# A minibinder against an ACT domain

The binder covers a helix, an exposed strand edge and the neighbouring loops of its target, an ACT domain-containing protein from *Dactylosporangium*. All structures and binding outcomes here are computed, not measured.

Target sequence: MSLRHVIVQLPDRPGSLGQVTTLLGRLGVDIWQMRVLSRDGTVATDEFTVSVPGVVIDRSLPGLLEEIQGVRVLEMWSVDTAAEIAGAIV

Starting binder: SKKTTVTFEVAGITFVLVITEDDDGLGVELTSNHPDLEYFVIEVKEDPDTPQAYLTVPFKDVPGKLDGIFANAIEKVFDAVDAVVVRRQQ

Predicted starting complex, target first:
Amino acid sequence: MSLRHVIVQLPDRPGSLGQVTTLLGRLGVDIWQMRVLSRDGTVATDEFTVSVPGVVIDRSLPGLLEEIQGVRVLEMWSVDTAAEIAGAIV
Amino acid sequence: SKKTTVTFEVAGITFVLVITEDDDGLGVELTSNHPDLEYFVIEVKEDPDTPQAYLTVPFKDVPGKLDGIFANAIEKVFDAVDAVVVRRQQ
């Protein structure tokens, strides 16, 4: 299991977000949080914070997401889980 | 304070969105008649310079099989919040 931030660009229209989240669910990717960064009526840019179940899915995730028409992965990077745990203890 | 209430349906599930406006910002609450999607608080941060808002959606509380349905509901939340944010900056 690994925790990731993923920036996804998708069409700004009904159902686009649902397609992305449905795919993530099928892959066993658990969505912790989603943040809308921008929408312009054509394209939405969203940040997902996700728990990825294994190395195979982790390596494949950008390519799998981009199989959805109009979807691009702009960035993907690790969340420092130890720092988050330390903050919660304090 | 001013409240905007929107009721909508996704996949046979009835959602109720309440947006509460005050001088300090927006409160956004989403409820539904589905036992696994009963109540969510959506954090909203308004951009000080543009009619945009950044929404943080707590997907962690959503069962993975419902992520797609919830995402479709969240698209409607985004639309309603955007309309309120634009109006507030007039």
């Amino acid at each position: 299991m690994s925790l990731r931030h993923v920036i996804v660009q998708l069409p700004d229209r009904p159902g686009s977000l649902g397609q992305v989240t449905t795919l993530l669910g099928r892959l066993g990717v658990d969505i912790w949080q989603m943040r809308v960064l921008s929408r312009d009526g054509t394209v939405a840019t969203d940040e997902f914070t996700v728990s990825v179940p294994g190395v195979v899915i982790d390596r494949s995730l950008p390519g799998l997401l981009e199989e959805i028409q109009g979807v691009r992965v702009l960035e993907m990077w690790s969340v420092d889980t130890a720092a988050e745990i330390a903050g919660a203890i304090v | 304070s001013k409240k905007t209430t929107v009721t909508f349906e996704v996949a046979g599930i009835t959602f109720v969105l309440v947006i509460t406006e005050d001088d300090d910002g927006l409160g956004v609450e989403l409820t539904s008649n589905h036992p696994d999607l009963e109540y969510f608080v959506i954090e909203v941060k308004e951009d000080p310079d543009t009619p945009q808002a950044y929404l943080t959606v707590p997907f962690k509380d959503v069962p993975g099989k419902l992520d797609g349905i919830f995402a479709n509901a969240i698209e409607k939340v985004f639309d309603a919040v955007d309309a309120v944010v634009v109006r507030r900056q007039q």

The binder's fifth strand and the following loop pair with the target backbone from Ile31 to Val36. Its helix lies across target Leu17 and Thr21 and reaches target Arg39. Each variant is built on, and compared with, the working design, meaning the best so far. Residues below belong to the binder unless marked as the target's.

## p.Asn72Leu and p.Ile74Val

Grafting p.Asn72Leu and p.Ile74Val onto the starting binder leaves its predicted grip about unchanged. Asn72 grazes target Gly15 and Gly18, and leucine grazes only the former. Valine, one carbon shorter than isoleucine, still rests against target Leu17. Neither swap is kept.

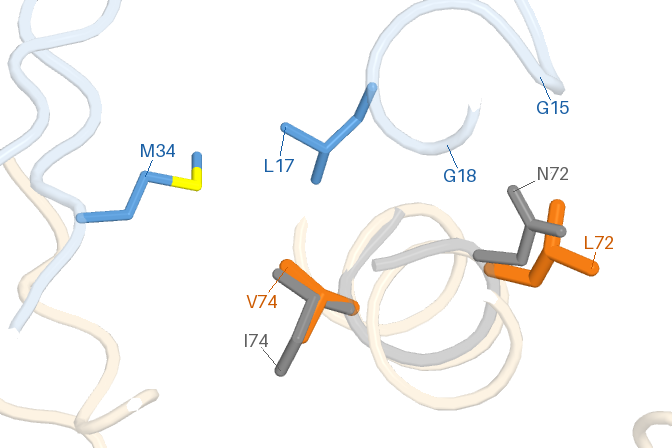
p.Asn72Leu and p.Ile74Val, with old side chains in gray, new ones in orange, and target Gly15, Leu17, Gly18 and Met34 in blue. Only one of the repeated predictions is pictured each time, with dashes for its possible hydrogen bonds; the text goes by what most predictions agree on, which may be fewer bonds.

## p.Ala71Leu and p.Ile74Val

Pairing p.Ala71Leu with p.Ile74Val is predicted to be a major setback. Ala71 sits against target Leu17 and Thr21, and the variant has no reliable bound structure. Since Val74 is tolerated in the previous variant, the likelier cause is leucine crowding a space that suits a methyl group. Both swaps are dropped.

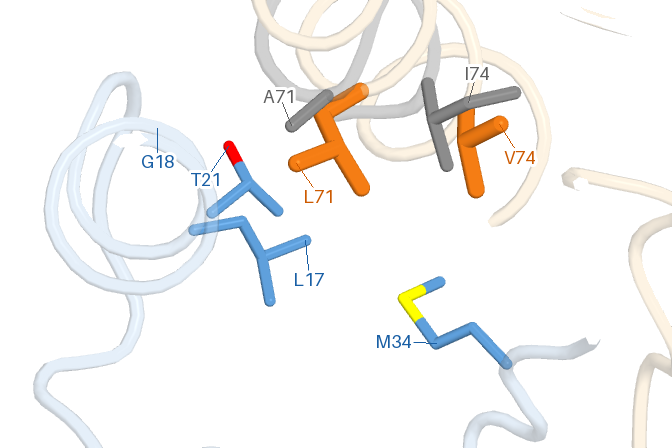
p.Ala71Leu and p.Ile74Val beside target Leu17, Gly18, Thr21 and Met34.

## p.Tyr54Glu and p.Ile74Thr

Swap in p.Tyr54Glu and p.Ile74Thr and the design ends up a much stronger predicted binder. Tyr54 leans on target Leu37, whereas glutamate only skims target Arg35, Val36 and Leu37. Thr74 retains little contact with target Leu17.

The gains appear elsewhere: Gln52 hydrogen-bonds to the backbone of target Arg39, Leu55 meets target Val36, and Phe78 reaches target Leu17, although Glu75 loses its bond to target Ser16. The binder may seat better, with an acid suiting the nearby target Arg35, but neither swap can be credited alone. Both enter the working design.

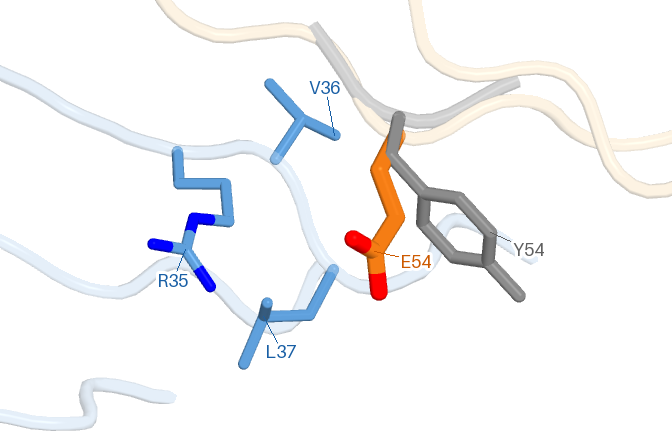
p.Tyr54Glu beside target Arg35, Val36 and Leu37.

## p.Ala71Thr and p.Asn72Ser

With p.Ala71Thr and p.Asn72Ser, computed binding comes out weaker than for the working design. Thr71 keeps alanine's contact with target Leu17 and hydrogen-bonds to target Thr21, but Phe59 and Asp67 lose their hold on that threonine. Ser72 gives up asparagine's faint contacts. A branched residue at 71 may push its neighbours off the target helix. Neither swap stays.

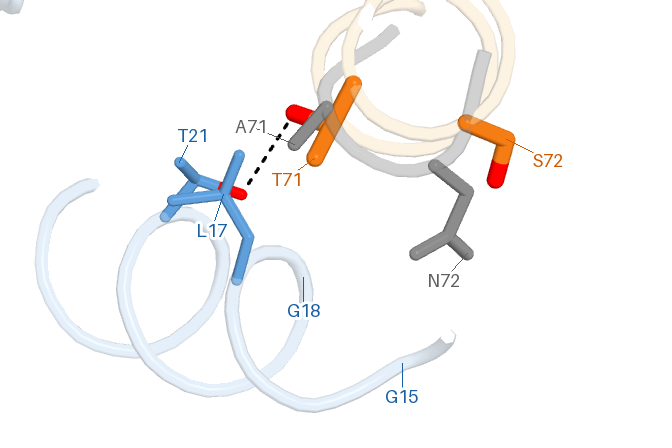
p.Ala71Thr and p.Asn72Ser near target Gly15, Leu17, Gly18 and Thr21.

## p.Lys60Met and p.Asp79Gln

As a result of p.Lys60Met and p.Asp79Gln, predicted affinity decreases sharply. In the loop, methionine preserves lysine's backbone bond and packing with target Trp32. In the helix, neutral Gln79 loses the salt bridge to target Arg39. Phe78's backbone bond to that arginine also goes, as does Leu55's packing with target Val36. The missing acid is a plausible cause, and the pair is set aside.

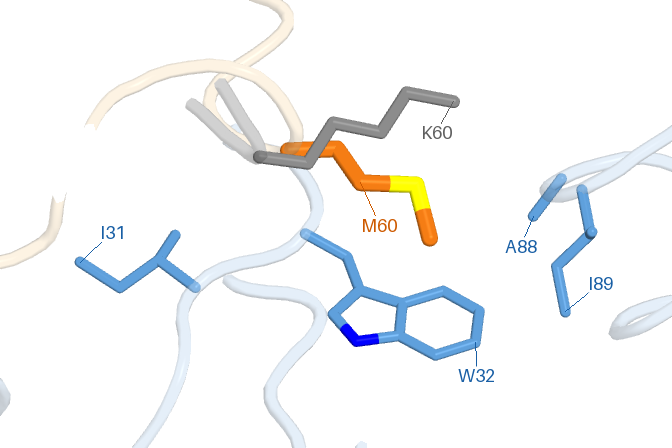
p.Lys60Met with target Ile31, Trp32, Ala88 and Ile89.

## p.Val44Ile and p.Gln52Gly

The p.Val44Ile and p.Gln52Gly variant is expected to be far less able to bind. No dependable complex emerges. Val44, in the fourth strand, has no lasting target contact, while loop residue Gln52 lies against target Arg39 and bonds to its backbone. Glycine removes that side chain and may loosen the loop, though isoleucine could also disturb the fold. The working design stands.

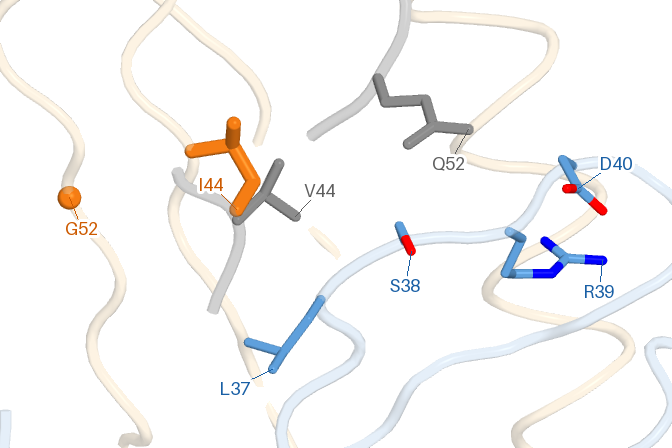
p.Val44Ile and p.Gln52Gly laid onto the working design's pose, with target Leu37 through Asp40.

## p.Gln52Leu and p.Asp82Glu

Grafting on p.Gln52Leu and p.Asp82Glu greatly loosens the modelled grip. Leucine lacks glutamine's hydrogen-bonding amide and loses contact with the target, while Glu82 in the helix preserves the salt bridge to target Arg39. This points toward position 52, without clearing the longer acid. Both swaps are discarded.

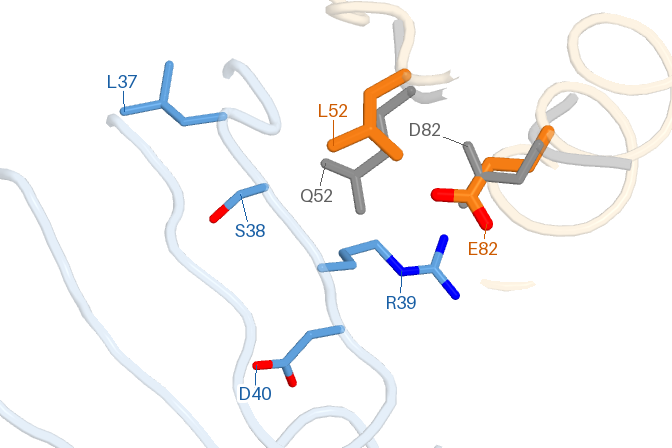
p.Gln52Leu and p.Asp82Glu around target Leu37, Ser38, Arg39 and Asp40.

## p.Gln52Ala and p.Glu54Met

Together, p.Gln52Ala and p.Glu54Met are likely a large setback for predicted binding. The variant cannot be placed reliably, so its contacts offer no explanation. Alanine cannot supply glutamine's side-chain hydrogen bonding, and methionine removes a negative charge near target Arg35; either could matter. Neither is carried forward.

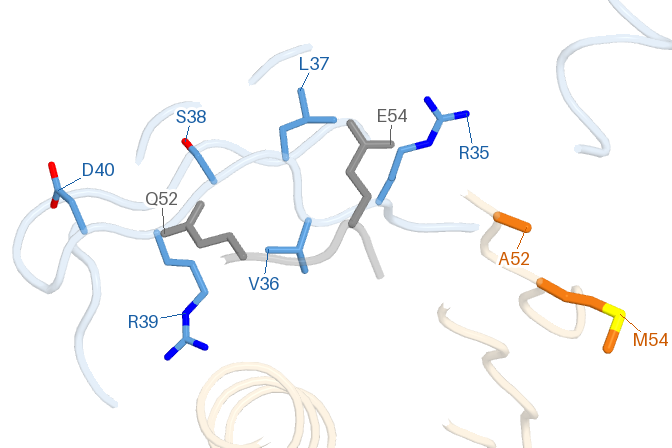
p.Gln52Ala and p.Glu54Met overlaid on the working design's pose, along target Arg35 through Asp40.

## p.Asp67Asn and p.Asp79Trp

Swap in p.Asp67Asn and p.Asp79Trp and modelled binding ends up far weaker. Asp67 holds target Thr21 through packing and a backbone bond, and Asp79 pairs with target Arg39. The variant yields no trustworthy complex. Asparagine keeps aspartate's shape, so bulky, uncharged tryptophan looks the more disruptive swap. Both are dropped.

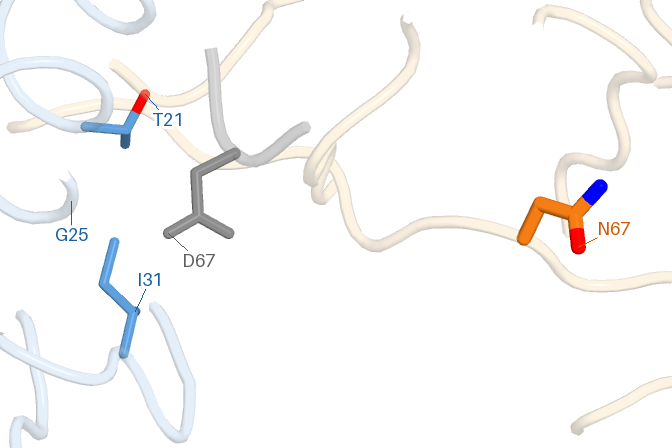
p.Asp67Asn placed on the working design's pose, near target Thr21, Gly25 and Ile31.

## p.Asp67Tyr and p.Thr74Ile

With p.Asp67Tyr and p.Thr74Ile, predicted binding comes out far stronger. Tyr67 keeps the backbone bond to target Thr21, spreads across target Thr21, Gly25 and Ile31, and hydrogen-bonds to target Asp30 and the backbone of target Ile31. Ile74, like threonine, only brushes target Leu17, and Val57 loses its packing with target Met34. A ring that covers nonpolar surface and ends in a hydroxyl probably explains much of the gain, though it is not tested alone. Both swaps join the working design.

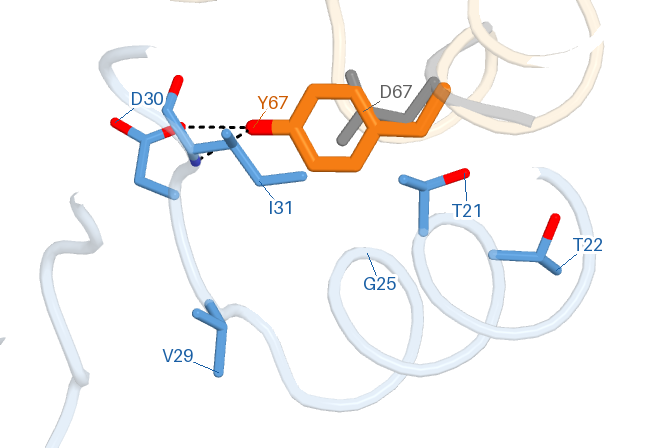
p.Asp67Tyr among target Thr21, Gly25, Asp30 and Ile31.

## p.Gln52Tyr and p.Phe59Ile

As a result of p.Gln52Tyr and p.Phe59Ile, computed affinity decreases. Tyr52 lies against target Ser38 and Arg39 but lacks glutamine's hydrogen bond. In the loop, Ile59 keeps the backbone pairing with target Trp32 but loses phenylalanine's reach to target Thr21 and Met34. Both losses may contribute, and neither swap is kept.

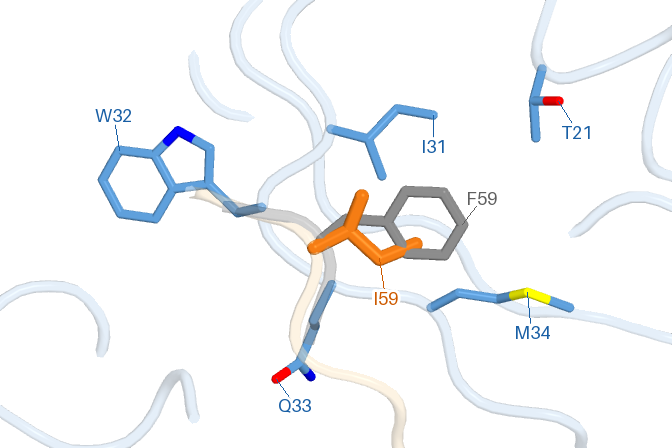
p.Phe59Ile with target Thr21 and Ile31 through Met34.

## p.Tyr67Gln and p.Phe78Ala

The swaps p.Tyr67Gln and p.Phe78Ala are predicted to leave the binder much less able to bind. Gln67 merely grazes target Thr21 and Ile31, without tyrosine's hydrogen bonds. Farther along the helix, Ala78 gives up the ring's contacts with target Leu17, Met34 and Val36, but stays against target Arg39 and bonds to it through the backbone. This variant cannot separate the effects of removing the two rings. The working design stands.

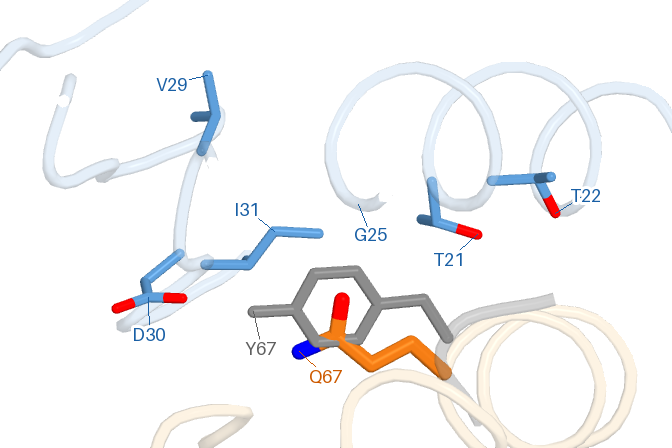
p.Tyr67Gln near target Thr21, Gly25, Asp30 and Ile31.

## p.Glu75Lys and p.Asp82Leu

Grafting p.Glu75Lys and p.Asp82Leu onto the binder's helix loosens its predicted grip. Glu75 bonds to the backbone of target Gly15 and Leu17, at the start of a helix, where free amide groups favor an acid. Lysine turns instead to target Asp12 and Arg13, forming a salt bridge with the former. Leu82 loses the bridge to target Arg39, and Gln52's bond there disappears too. The new bridge apparently cannot compensate, and both swaps are dropped.

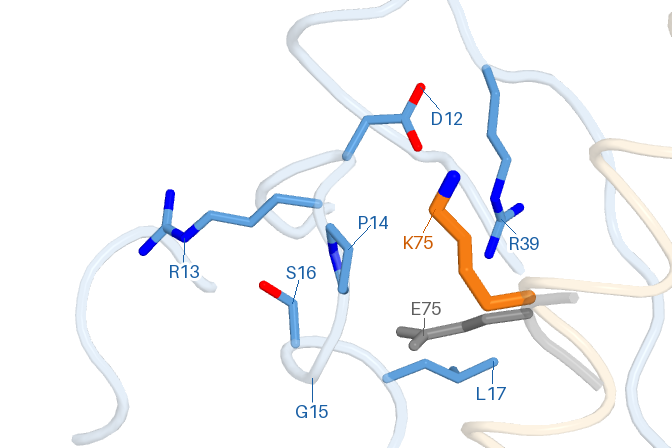
p.Glu75Lys with target Asp12 through Leu17 and Arg39.

## p.Glu43Phe and p.Tyr67Gln

Combining p.Glu43Phe with p.Tyr67Gln is expected to be a severe setback. Position 43, in the fourth strand, has no stable target contact before or after. Gln67 keeps the backbone bond to target Thr21 and some packing, but loses target Gly25 and the hydrogen bonds to target Asp30 and Ile31. A second large loss with glutamine suggests that tyrosine matters. Neither swap stays.

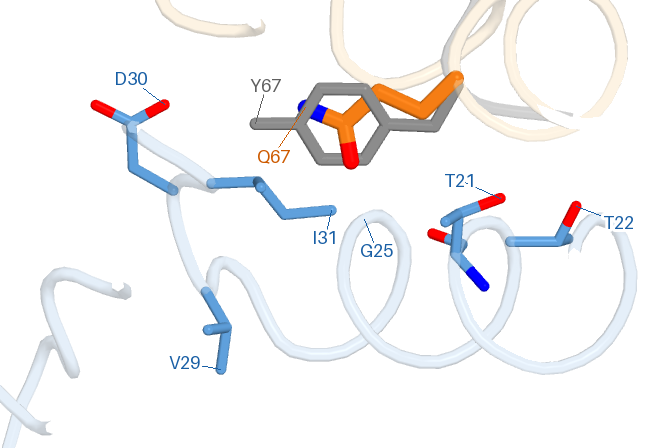
p.Tyr67Gln beside target Thr21, Gly25, Asp30 and Ile31.

## p.Tyr67Phe and p.Glu75Ile

Swap in p.Tyr67Phe and p.Glu75Ile and the design ends up a far weaker predicted binder. Phe67 covers the same target residues as tyrosine but makes none of its hydrogen bonds. Ile75 touches target Leu17 but cannot cap the target helix. Nonpolar contact alone seems insufficient at one or both positions, and the pair is discarded.

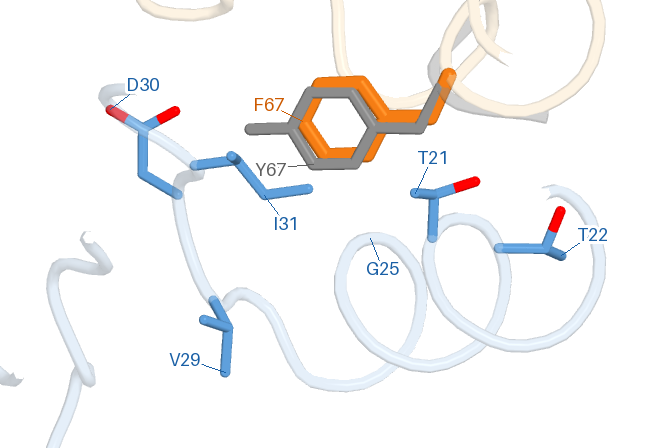
p.Tyr67Phe with target Thr21, Gly25, Asp30 and Ile31.

## p.Tyr67Ser and p.Gly68Leu

With p.Tyr67Ser and p.Gly68Leu, modelled binding comes out much weaker. Serine has a hydroxyl but lacks tyrosine's reach, only skimming target Thr21 and Thr22. Leu68 settles against target Gly18, which glycine just grazes. Ile74 gains packing with target Leu17 and Glu75 a bond to target Ser16, seemingly too little to replace the tyrosine. Neither swap is kept.

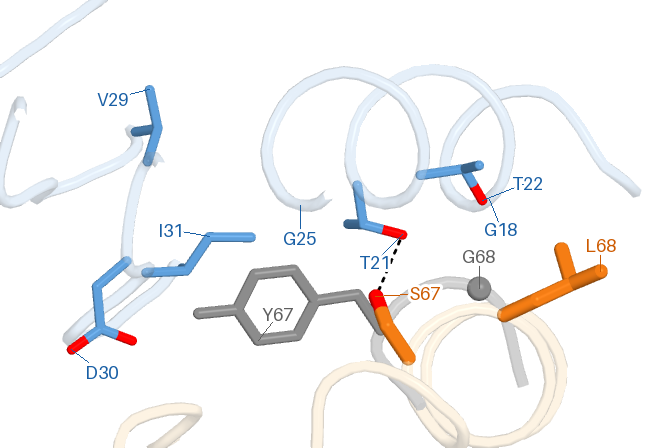
p.Tyr67Ser and p.Gly68Leu near target Gly18, Thr21, Thr22, Gly25 and Ile31.

## p.Gly64Lys and p.Phe78Ala

As a result of p.Gly64Lys and p.Phe78Ala, predicted affinity increases. Gly64, early in the helix, scarcely meets target Gly25. Lysine extends over target Gly25 and Gly28 and forms a salt bridge with target Asp30. Ala78 trades the ring's packing for a backbone bond to target Arg39. Ile74 now reaches target Met34 and Thr56 meets target Gln33, while Phe59 loses target Thr21 and Gln33. Lysine plausibly drives the gain, but alanine's own effect remains unknown. Both swaps are carried forward.

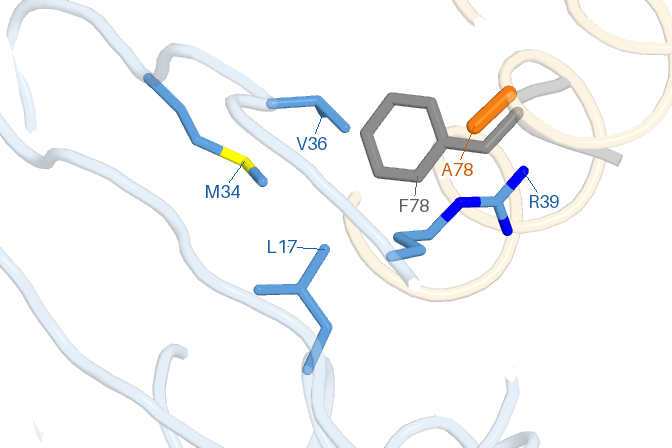
p.Phe78Ala beside target Leu17, Met34, Val36 and Arg39.

## The resulting design

The best design carries p.Tyr54Glu, p.Gly64Lys, p.Asp67Tyr and p.Phe78Ala, with position 74 back at isoleucine. It is predicted to bind far better than the start, through a confidently modelled interface.

Final binder: SKKTTVTFEVAGITFVLVITEDDDGLGVELTSNHPDLEYFVIEVKEDPDTPQAELTVPFKDVPKKLYGIFANAIEKVADAVDAVVVRRQQ

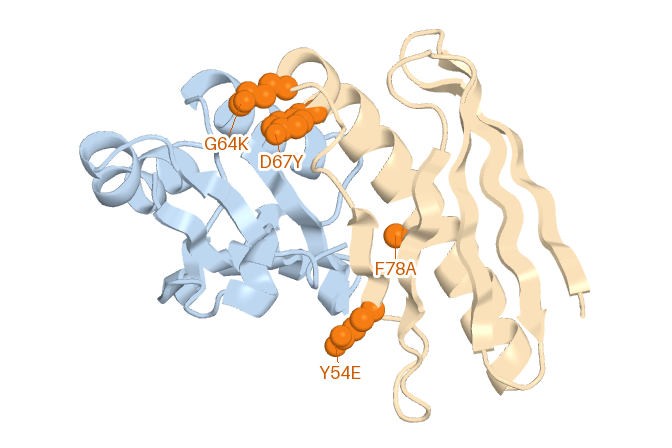
The final complex, with the target in pale blue, the binder in pale orange, and side chains that differ from the start as orange spheres.

## What this target wants

The predictions favor backbone pairing along the target's strand edge, from Leu55, Val57, Phe59 and Lys60 to target Val36, Met34 and Trp32. Nonpolar side chains at 55, 57, 59 and 74 cover target Ile31, Met34 and Val36, and a small alanine at 71 fits against the target helix.

Around this core, they favor matched polar groups. Tyr67 combines ring packing with a hydrogen bond to the target backbone, and Glu75 caps the target helix. Lys64 pairs with target Asp30 and Glu54 with target Arg35. Asp79 and Asp82 meet the charge of target Arg39, while Gln52 holds its backbone.

The predictions disfavor variants that enlarge Ala71, replace Gln52 or Tyr67, or remove the acids at 75, 79 or 82, whereas a ring at 78 appears dispensable alongside Lys64. Because every variant carries two swaps, these preferences for individual positions remain inferences.